Target: Polymerase nucleotidyl transferase domain-containing protein

Target sequence: MGIRDKKMGTKLGFITPTLMQVFEFFLEDSRKEYHEREVVRRTGVSKGSANKILKLLTSLGFLTREEKGRLAIYRLNQKEATVKQFKILINTFELKPLTDKLKDISRRVVLFGSCAQGTDTKESDIDILVVTDEKEPTGEIISEFNRKSERKVAPITVDMNEYIKLKREDKPLYENIERGITLWEAE

Starting minibinder: DDLEAAMDRVERRLREAGLDPDDRAIVEQLLRGIEDLRAQAAAARGDPELSERLEGQAAVFLMFAEYLLENYLSPEGRRRRRRRRRRRRR

This is the structural model for those sequences.
């Protein structure tokens, strides 16, 4: 099946899996600028398709485009309000290997802070709460994840009694966690 | 209309998927993203250029949601995850 280009200004009939490949590439590495040729090389999308897709994503406000000499350079537009939603989604997917390992030993895992709000930067820690009776194994799992990750997970690891006490002892933190995204919760 | 119909279709898929609890946070984040974009588009009806841009953004978000659902929540992806869990417990 050939790659289908999205036409500008039209709705669902012109969205293709190829557009998703290019956009996912930018969402996964939001810190970098890319020339069109680099996008083609890294994603394998045809040169014609890449050009149309990059222009479309720019016109929609998801990317910014800057000319440096003869080269067009593209970057994720972190100022665009809707980009926050994509960042939150990617943050959730990036944590799935960690969440999968923690669910066997925890009662609850919550993403909170900037990563849960889509306001994170490449320098932001990834704030999670882990409710567990097994704090040492939890620390080991998080440490191993952090060795492989560019951004570090900054855990708050508590048992159930400590979590209940947070509501009284640090209400702002408790409320921030409760506005977060539950990644795992035992029945 | 077409975007609304597609969003309703995705929401119906999410309700009908019989989701593993591990995937629920991802799916619920997709639903919140779609609802936020719908609200923004509705608020922008007085600005046709902004409204058209928001509709395009919602279309890309919906396509990304369907792309991720197919790659991560398909029966094949779920079977791979279950095999991994069983090996760890043995």
């Amino acid at each position: 099946m050939g790659i289908r280009d999205k036409k500008m200004g039209t709705k669902l009939g012109f969205i293709t899996p190829t557009l998703m490949q290019v956009f996912e590439f930018f969402l996964e590495d939001s810190r970098k600028e890319y020339h069109e040729r680099e996008v083609v090389r890294r994603t394998g999308v045809s040169k014609g398709s890449a050009n149309k897709i990059l222009k479309l994503l720019t016109s929609l406000g998801f990317l910014t485009r800057e000319e440096k000499g003869r080269l067009a350079i593209y970057r994720l537009n972190q100022k665009e309000a809707t980009v926050k939603q994509f960042k939150i989604l990617i943050n959730t997917f990036e944590l799935k290997p960690l969440t999968d390992k923690l669910k066997d030993i925890s009662r609850r895992v919550v993403l909170f802070g900037s990563c849960a709000q889509g306001t994170d930067t490449k320098e932001s820690d990834i704030d999670i709460l882990v409710v567990t009776d097994e704090k040492e194994p939890t620390g080991e799992i998080i440490s191993e994840f952090n060795r492989k990750s560019e951004r570090k997970v900054a855990p708050i690891t508590v048992d159930m009694n400590e979590y209940i006490k947070l509501k009284r002892e640090d209400k702002p933190l408790y409320e921030n966690i409760e506005r977060g995204i539950t990644l795992w919760e035992a029945e | 209309d077409d975007l609304e119909a597609a969003m309703d279709r995705v929401e119906r898929r999410l309700r009908e998927a019989g989701l593993d609890p591990d995937d629920r946070a991802i799916v619920e984040q997709l639903l919140r993203g779609i609802e936020d974009l719908r609200a923004q588009a509705a608020a922008a009806r007085g600005d046709p250029e902004l409204s058209e841009r928001l509709e395009g953004q919602a279309a890309v978000f919906l396509m990304f949601a369907e792309y991720l659902l197919e790659n991560y929540l398909s029966p094949e992806g779920r079977r791979r995850r279950r095999r991994r869990r069983r090996r760890r417990r043995r």

Binding has not been measured here; every structure and outcome is a computed prediction.

## Variant 1: D2E/D23N

Q: In the starting binder, the first reference, Asp2 has no lasting target contact and Asp23 forms a salt bridge with target Lys96. Should D2E/D23N be expected to bind worse?

A: No, it is predicted to bind better and becomes the reference. Glu2 stays free, and Asn23 only grazes Lys96, which gains a backbone hydrogen bond with binder Asp22. The contacts do not clearly explain the gain, and neither replacement is tested alone.

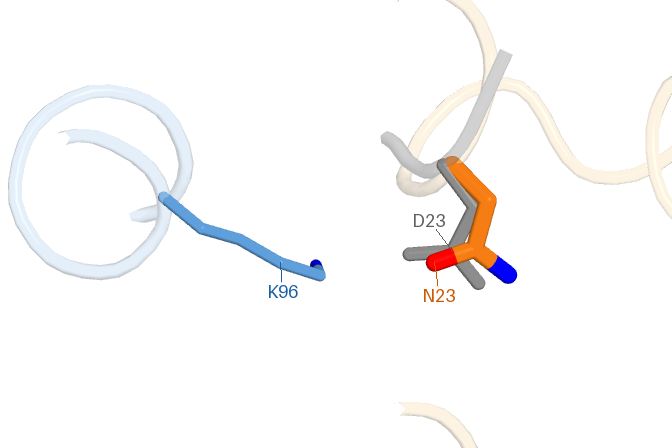
D23N beside target Lys96, with the old side chain gray, the new one orange and the target residue blue. Only one of the repeated predictions is pictured each time, with dashes for its possible hydrogen bonds; the text counts only contacts that most of the models share.

## Variant 2: F64V

Q: Phe64, on binder helix 3, rests against target Met20, Phe86, Leu89 and Ile90. How does F64V stack up against the reference?

A: Ahead in predicted binding, so it is carried forward. Val64 keeps only the Met20 and Phe86 contacts, and the binder shifts. A smaller hydrophobic side chain may let the helix settle more comfortably.

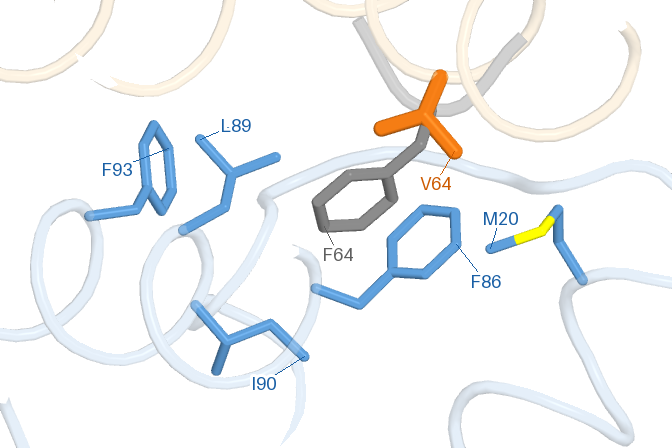
F64V among target Met20, Phe86, Leu89 and Ile90.

## Variant 3: Q40R/V64F

Q: Gln40, on binder helix 2, brushes target Glu80, Ala81 and Thr82, while binder Val64 meets target Met20 and Phe86. Is Q40R/V64F favourable or unfavourable?

A: Unfavourable in the prediction, and it is dropped. Yet Arg40 gains a salt bridge to Glu80 and a hydrogen bond to Thr82, and Phe64 also reaches target Glu24, Leu27 and Ile90. Given variant 2, the restored ring is the likelier cause, though the effect of Arg40 alone is unknown.

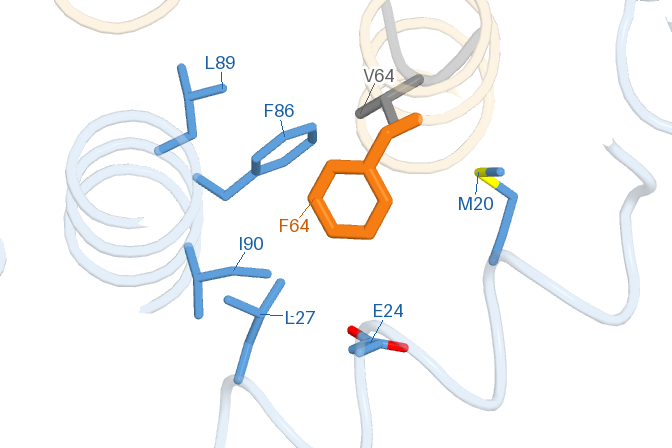
V64F among target Met20, Glu24, Leu27, Phe86 and Ile90.

## Variant 4: D22S/A59E

Q: Binder Asp22 has a backbone hydrogen bond with target Lys96 and a salt bridge with target Lys103, but lies near the target's negative Asp100. Binder Ala59 has no regular partner. Should D22S/A59E bind worse?

A: No, it is predicted to bind about as well, and the reference stays. Ser22 keeps the backbone bond, and Glu59 finds no partner. Losing an attraction and a repulsion together may cancel out.

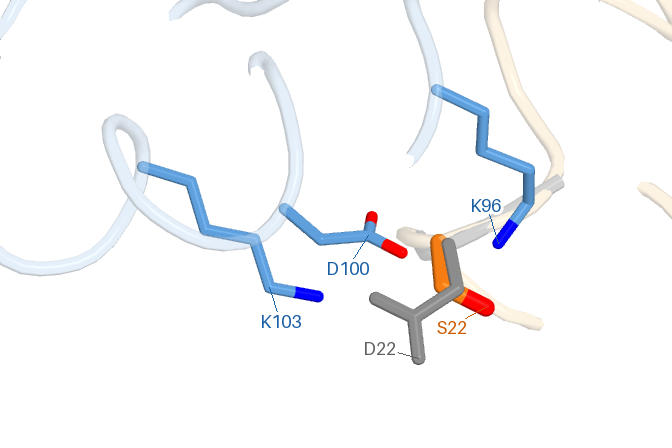
D22S near target Lys96, Asp100 and Lys103, with the old binder laid onto the new pose.

## Variant 5: I26Q/D36N

Q: On binder helix 2, Ile26 lies against target Phe93 and Lys96, and Asp36 hydrogen-bonds to target Gln85. How does I26Q/D36N compare with the reference?

A: Roughly level in predicted binding, so it is not kept. In a shifted pose, Gln26 retains both contacts and hydrogen-bonds to the backbone of target Thr92, while Asn36 hardly reaches Gln85. The polar gains and losses may balance.

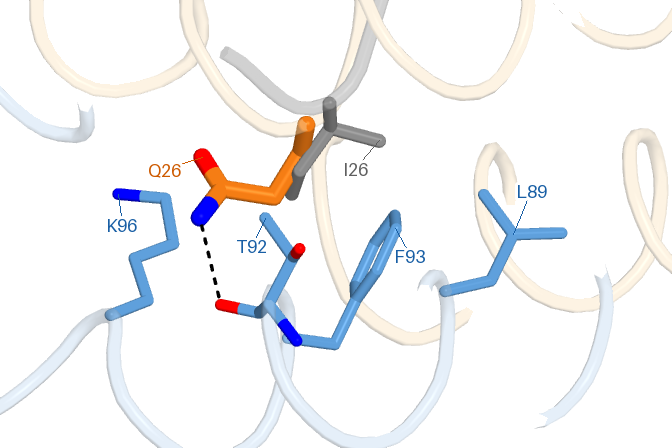
I26Q beside target Thr92, Phe93 and Lys96.

## Variant 6: R53D

Q: Arg53, on binder helix 3, leans on target Leu60. Is R53D favourable or unfavourable for binding?

A: Strongly unfavourable, by prediction, and it is discarded. The binder can no longer be placed reliably, so its new contacts are unknown. Short, negative aspartate probably cannot cover the leucine as arginine's long chain does.

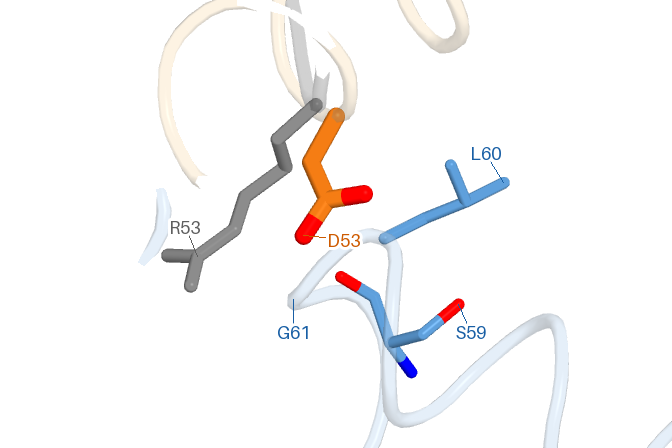
R53D near target Ser59, Leu60 and Gly61, with the variant laid onto the earlier design's pose.

## Variant 7: D22S/I26V

Q: Binder Asp22 sits by target Lys96, Asp100 and Lys103, and binder Ile26 touches target Phe93 and Lys96. Should D22S/I26V bind worse than the reference?

A: No, it is expected to bind better and becomes the reference. Ser22 keeps the backbone bond with Lys96, and Val26 fits against target Thr92 and Phe93. Binder Gln29, Gln40 and Val60 gain contacts with target Thr92, Thr82 and Leu19, respectively. The compact valine may improve the seating, since D22S brings no gain in variant 4, but neither replacement is isolated.

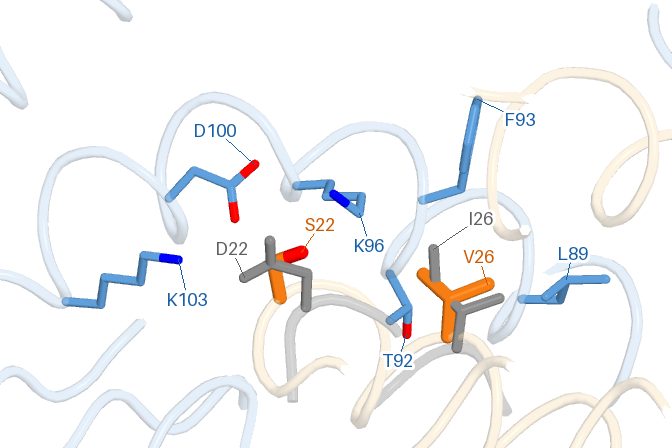
I26V and D22S near target Thr92, Phe93, Lys96, Asp100 and Lys103.

## Variant 8: F61Q/R89K

Q: Phe61, on binder helix 3, presses against target Phe86, while Arg89 in the binder's tail has no lasting contact. Is F61Q/R89K favourable or unfavourable?

A: Unfavourable for predicted binding; the reference stands. The binder adopts a different pose, with Gln61 against target Phe62 and Thr82 and binder Lys89 still free. Trading aromatic packing for a polar amide is the likelier cause.

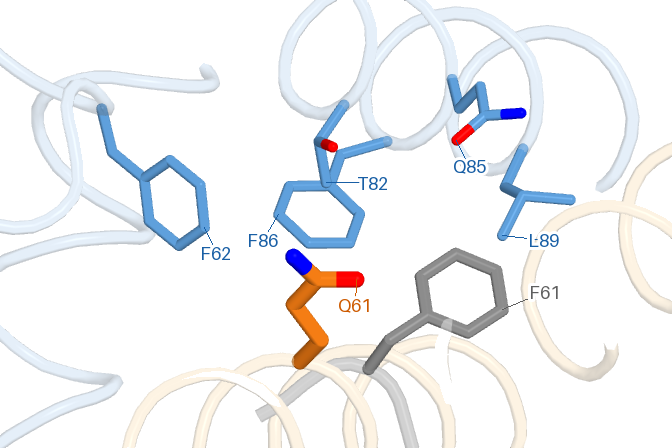
F61Q among target Phe62, Thr82 and Phe86.

## Variant 9: R24A/V26R

Q: On binder helix 2, Arg24 skims target Glu185, and Val26 contacts target Thr92 and Phe93. How does R24A/V26R stack up?

A: Behind the reference in predicted binding, so it is dropped. Ala24 has no partner, while Arg26 hydrogen-bonds to target Thr99 and the Thr92 backbone. The pose shifts, and binder Ser22 and Gln40 lose their hydrogen bonds. Arginine's bulk, or its charge beside target Lys96, may be responsible, although R24A could contribute.

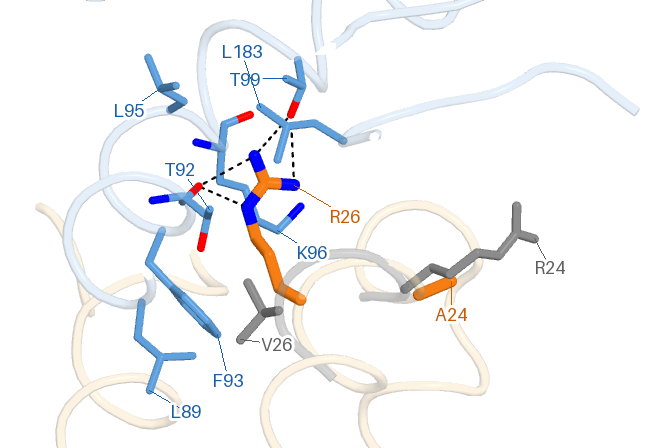
V26R and R24A with target Thr92, Phe93, Lys96 and Thr99.

## Variant 10: L68M

Q: Leu68, on binder helix 3, nestles against target Leu89 and Phe93. Should L68M bind worse?

A: No, predicted binding is about the same, and leucine stays. Met68 touches the same pair, suggesting that either hydrophobic side chain suits this patch.

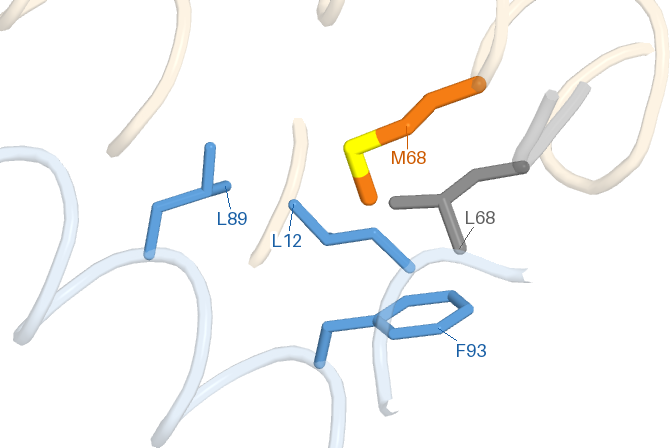
L68M beside target Leu89 and Phe93.

## Variant 11: L30Y/Q57L

Q: Binder Leu30 touches target Leu89. Binder Gln57 lies against target Phe62 and hydrogen-bonds to the target's Glu80, Thr82 and Leu60 backbone. How does L30Y/Q57L compare with the reference?

A: Far behind in the prediction, and it is discarded. No trustworthy pose emerges. Leucine cannot make glutamine's side-chain hydrogen bonds, and tyrosine may crowd Leu89; either or both could explain the loss.

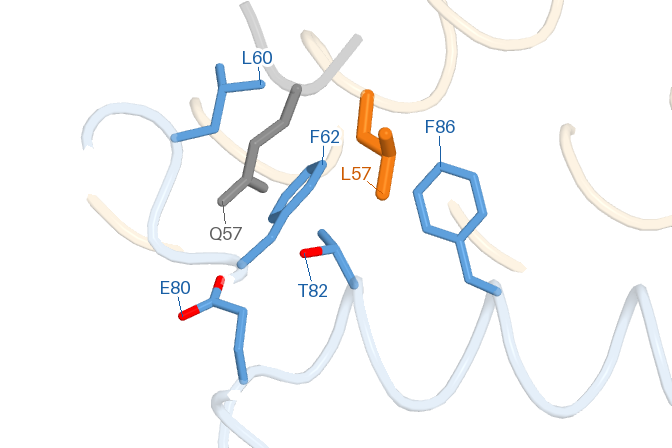
Q57L among target Leu60, Phe62, Glu80 and Thr82.

## Variant 12: Y72F

Q: Tyr72, on binder helix 3, rests on target Phe93. Is Y72F favourable or unfavourable?

A: Neither; it is predicted to be neutral and is not kept. Phe72 holds the same contact despite a shift in pose, so the hydroxyl seems dispensable.

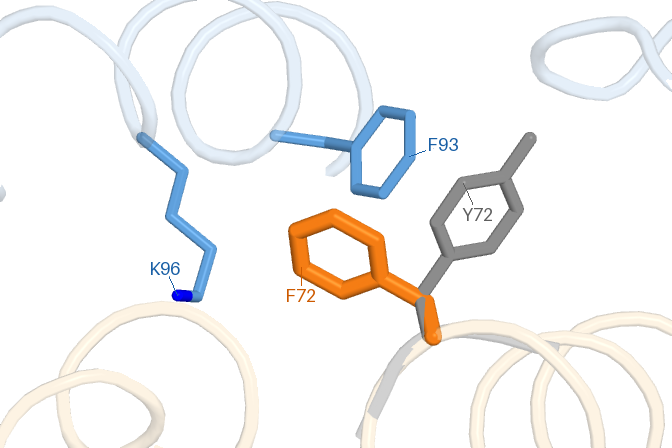
Y72F beside target Phe93 and Lys96.

## Variant 13: Y72V

Q: The reference still sets Tyr72 against target Phe93. Should Y72V bind worse?

A: Yes, it is predicted to bind far worse, and tyrosine stays. Val72 still touches Phe93, but the binder shifts, and its Gln40 and Val60 lose contacts with target Thr82 and Leu19. Since phenylalanine is tolerated, a large ring probably helps hold the binder in place.

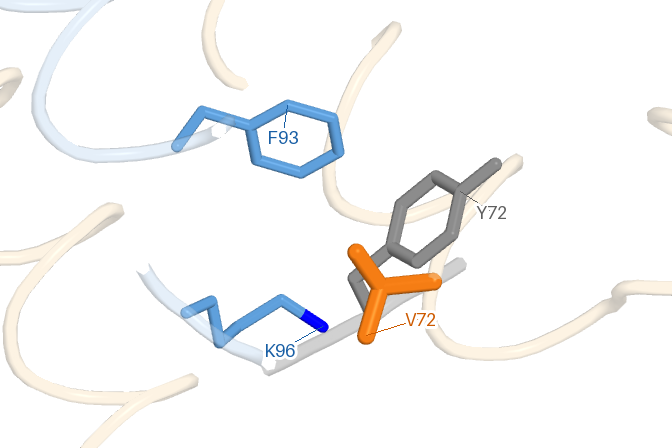
Y72V beside target Phe93 and Lys96.

## Variant 14: D1S/E55W

Q: Neither Asp1, at the binder's tip, nor Glu55, on its helix 3, touches the target consistently. How does D1S/E55W stack up?

A: Roughly level in predicted binding; the reference stays. Neither new residue engages the target, which probably explains why even bulky tryptophan matters little.

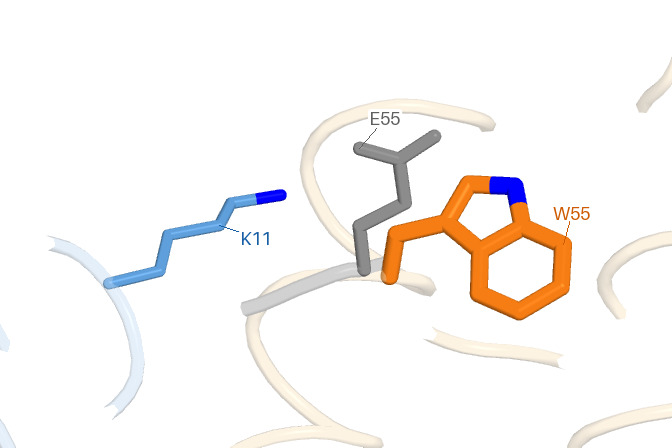
E55W with target Lys11.

## Variant 15: A59E/Y72F

Q: On binder helix 3, Ala59 grazes target Ile15, and Tyr72 meets target Phe93. Is A59E/Y72F favourable or unfavourable?

A: Neither, according to the prediction, so it is not adopted. Glu59 has no lasting contact, and Phe72 preserves the ring packing, consistent with variants 4 and 12.

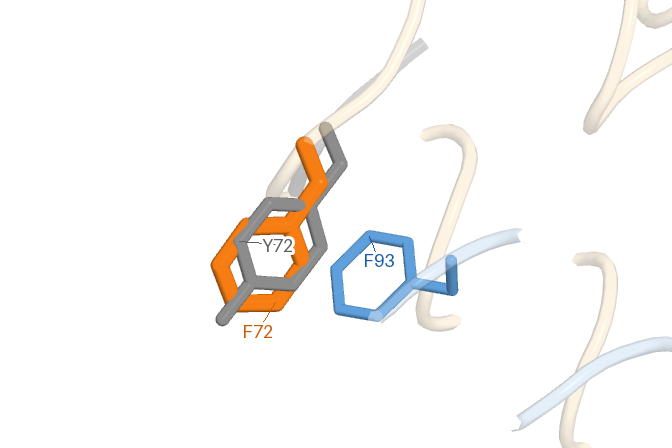
Y72F beside target Phe93.

## Variant 16: A59E/M63G

Q: Binder Ala59 just reaches target Ile15, while binder Met63, one turn along, covers target Ile15 and Met20. Should A59E/M63G bind worse?

A: No, predicted binding is about the same, and the reference stays. Glu59 now touches target Leu12, while Gly63 loses methionine's contacts. Those may contribute little, or the new contact may compensate.

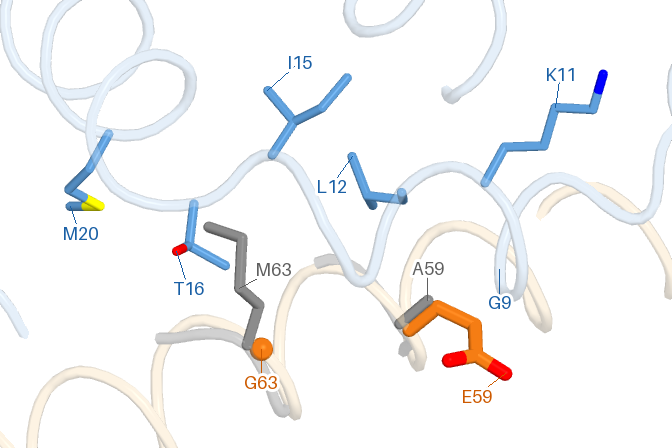
A59E and M63G near target Leu12, Ile15 and Met20.

## Variant 17: G56Y

Q: Gly56, on binder helix 3, lightly touches target Leu60. How does G56Y compare with the reference?

A: Far behind in predicted binding, and it is dropped. The binder's placement becomes uncertain. Glycine probably allows a close approach that leaves no room for a tyrosine ring.

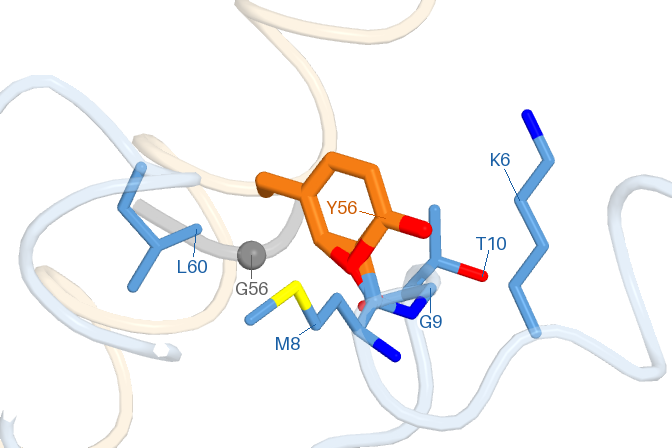
G56Y near target Met8, Gly9, Thr10 and Leu60.

## What this target wants

The best design is variant 7, which carries D2E/D22S/D23N/I26V/F64V relative to the start. It is predicted to bind far better than the starting binder, with a confidently modelled interface.

Final sequence: DELEAAMDRVERRLREAGLDPSNRAVVEQLLRGIEDLRAQAAAARGDPELSERLEGQAAVFLMVAEYLLENYLSPEGRRRRRRRRRRRRR

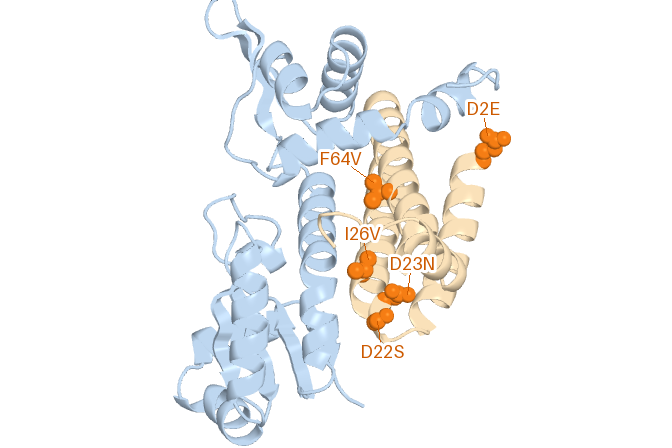
The final complex, with the target pale blue, the binder pale orange and side chains that differ from the start as orange spheres.

The predictions favour two binder helices covering a largely hydrophobic target surface. On helix 2, Val26, Gln29 and Leu30 cover target Ile88, Leu89, Thr92 and Phe93. On helix 3, Val60, Phe61 and Val64 gather around target Phe86, while binder Leu68 and Tyr72 meet target Phe93. Binder Ser22, Gln40, Arg53 and Gln57 add hydrogen bonds.

Single replacements in the binder favour valine over phenylalanine at 64, an aromatic ring at 72, leucine or methionine at 68, arginine over aspartate at 53, and glycine over tyrosine at 56. Paired replacements give less certain support for compact valine at 26 with serine at 22, leucine at 30, hydrogen-bonding glutamine at 57 and phenylalanine at 61. Positions 55, 59 and 63 appear tolerant.

The predictions argue against adding bulk at 56 or 64, placing aspartate at 53 or removing the ring at 72, and more tentatively against arginine at 26 or a polar residue at 61. Extra contacts alone are a poor guide: the favoured side chains seem to be those that let both helices sit well together.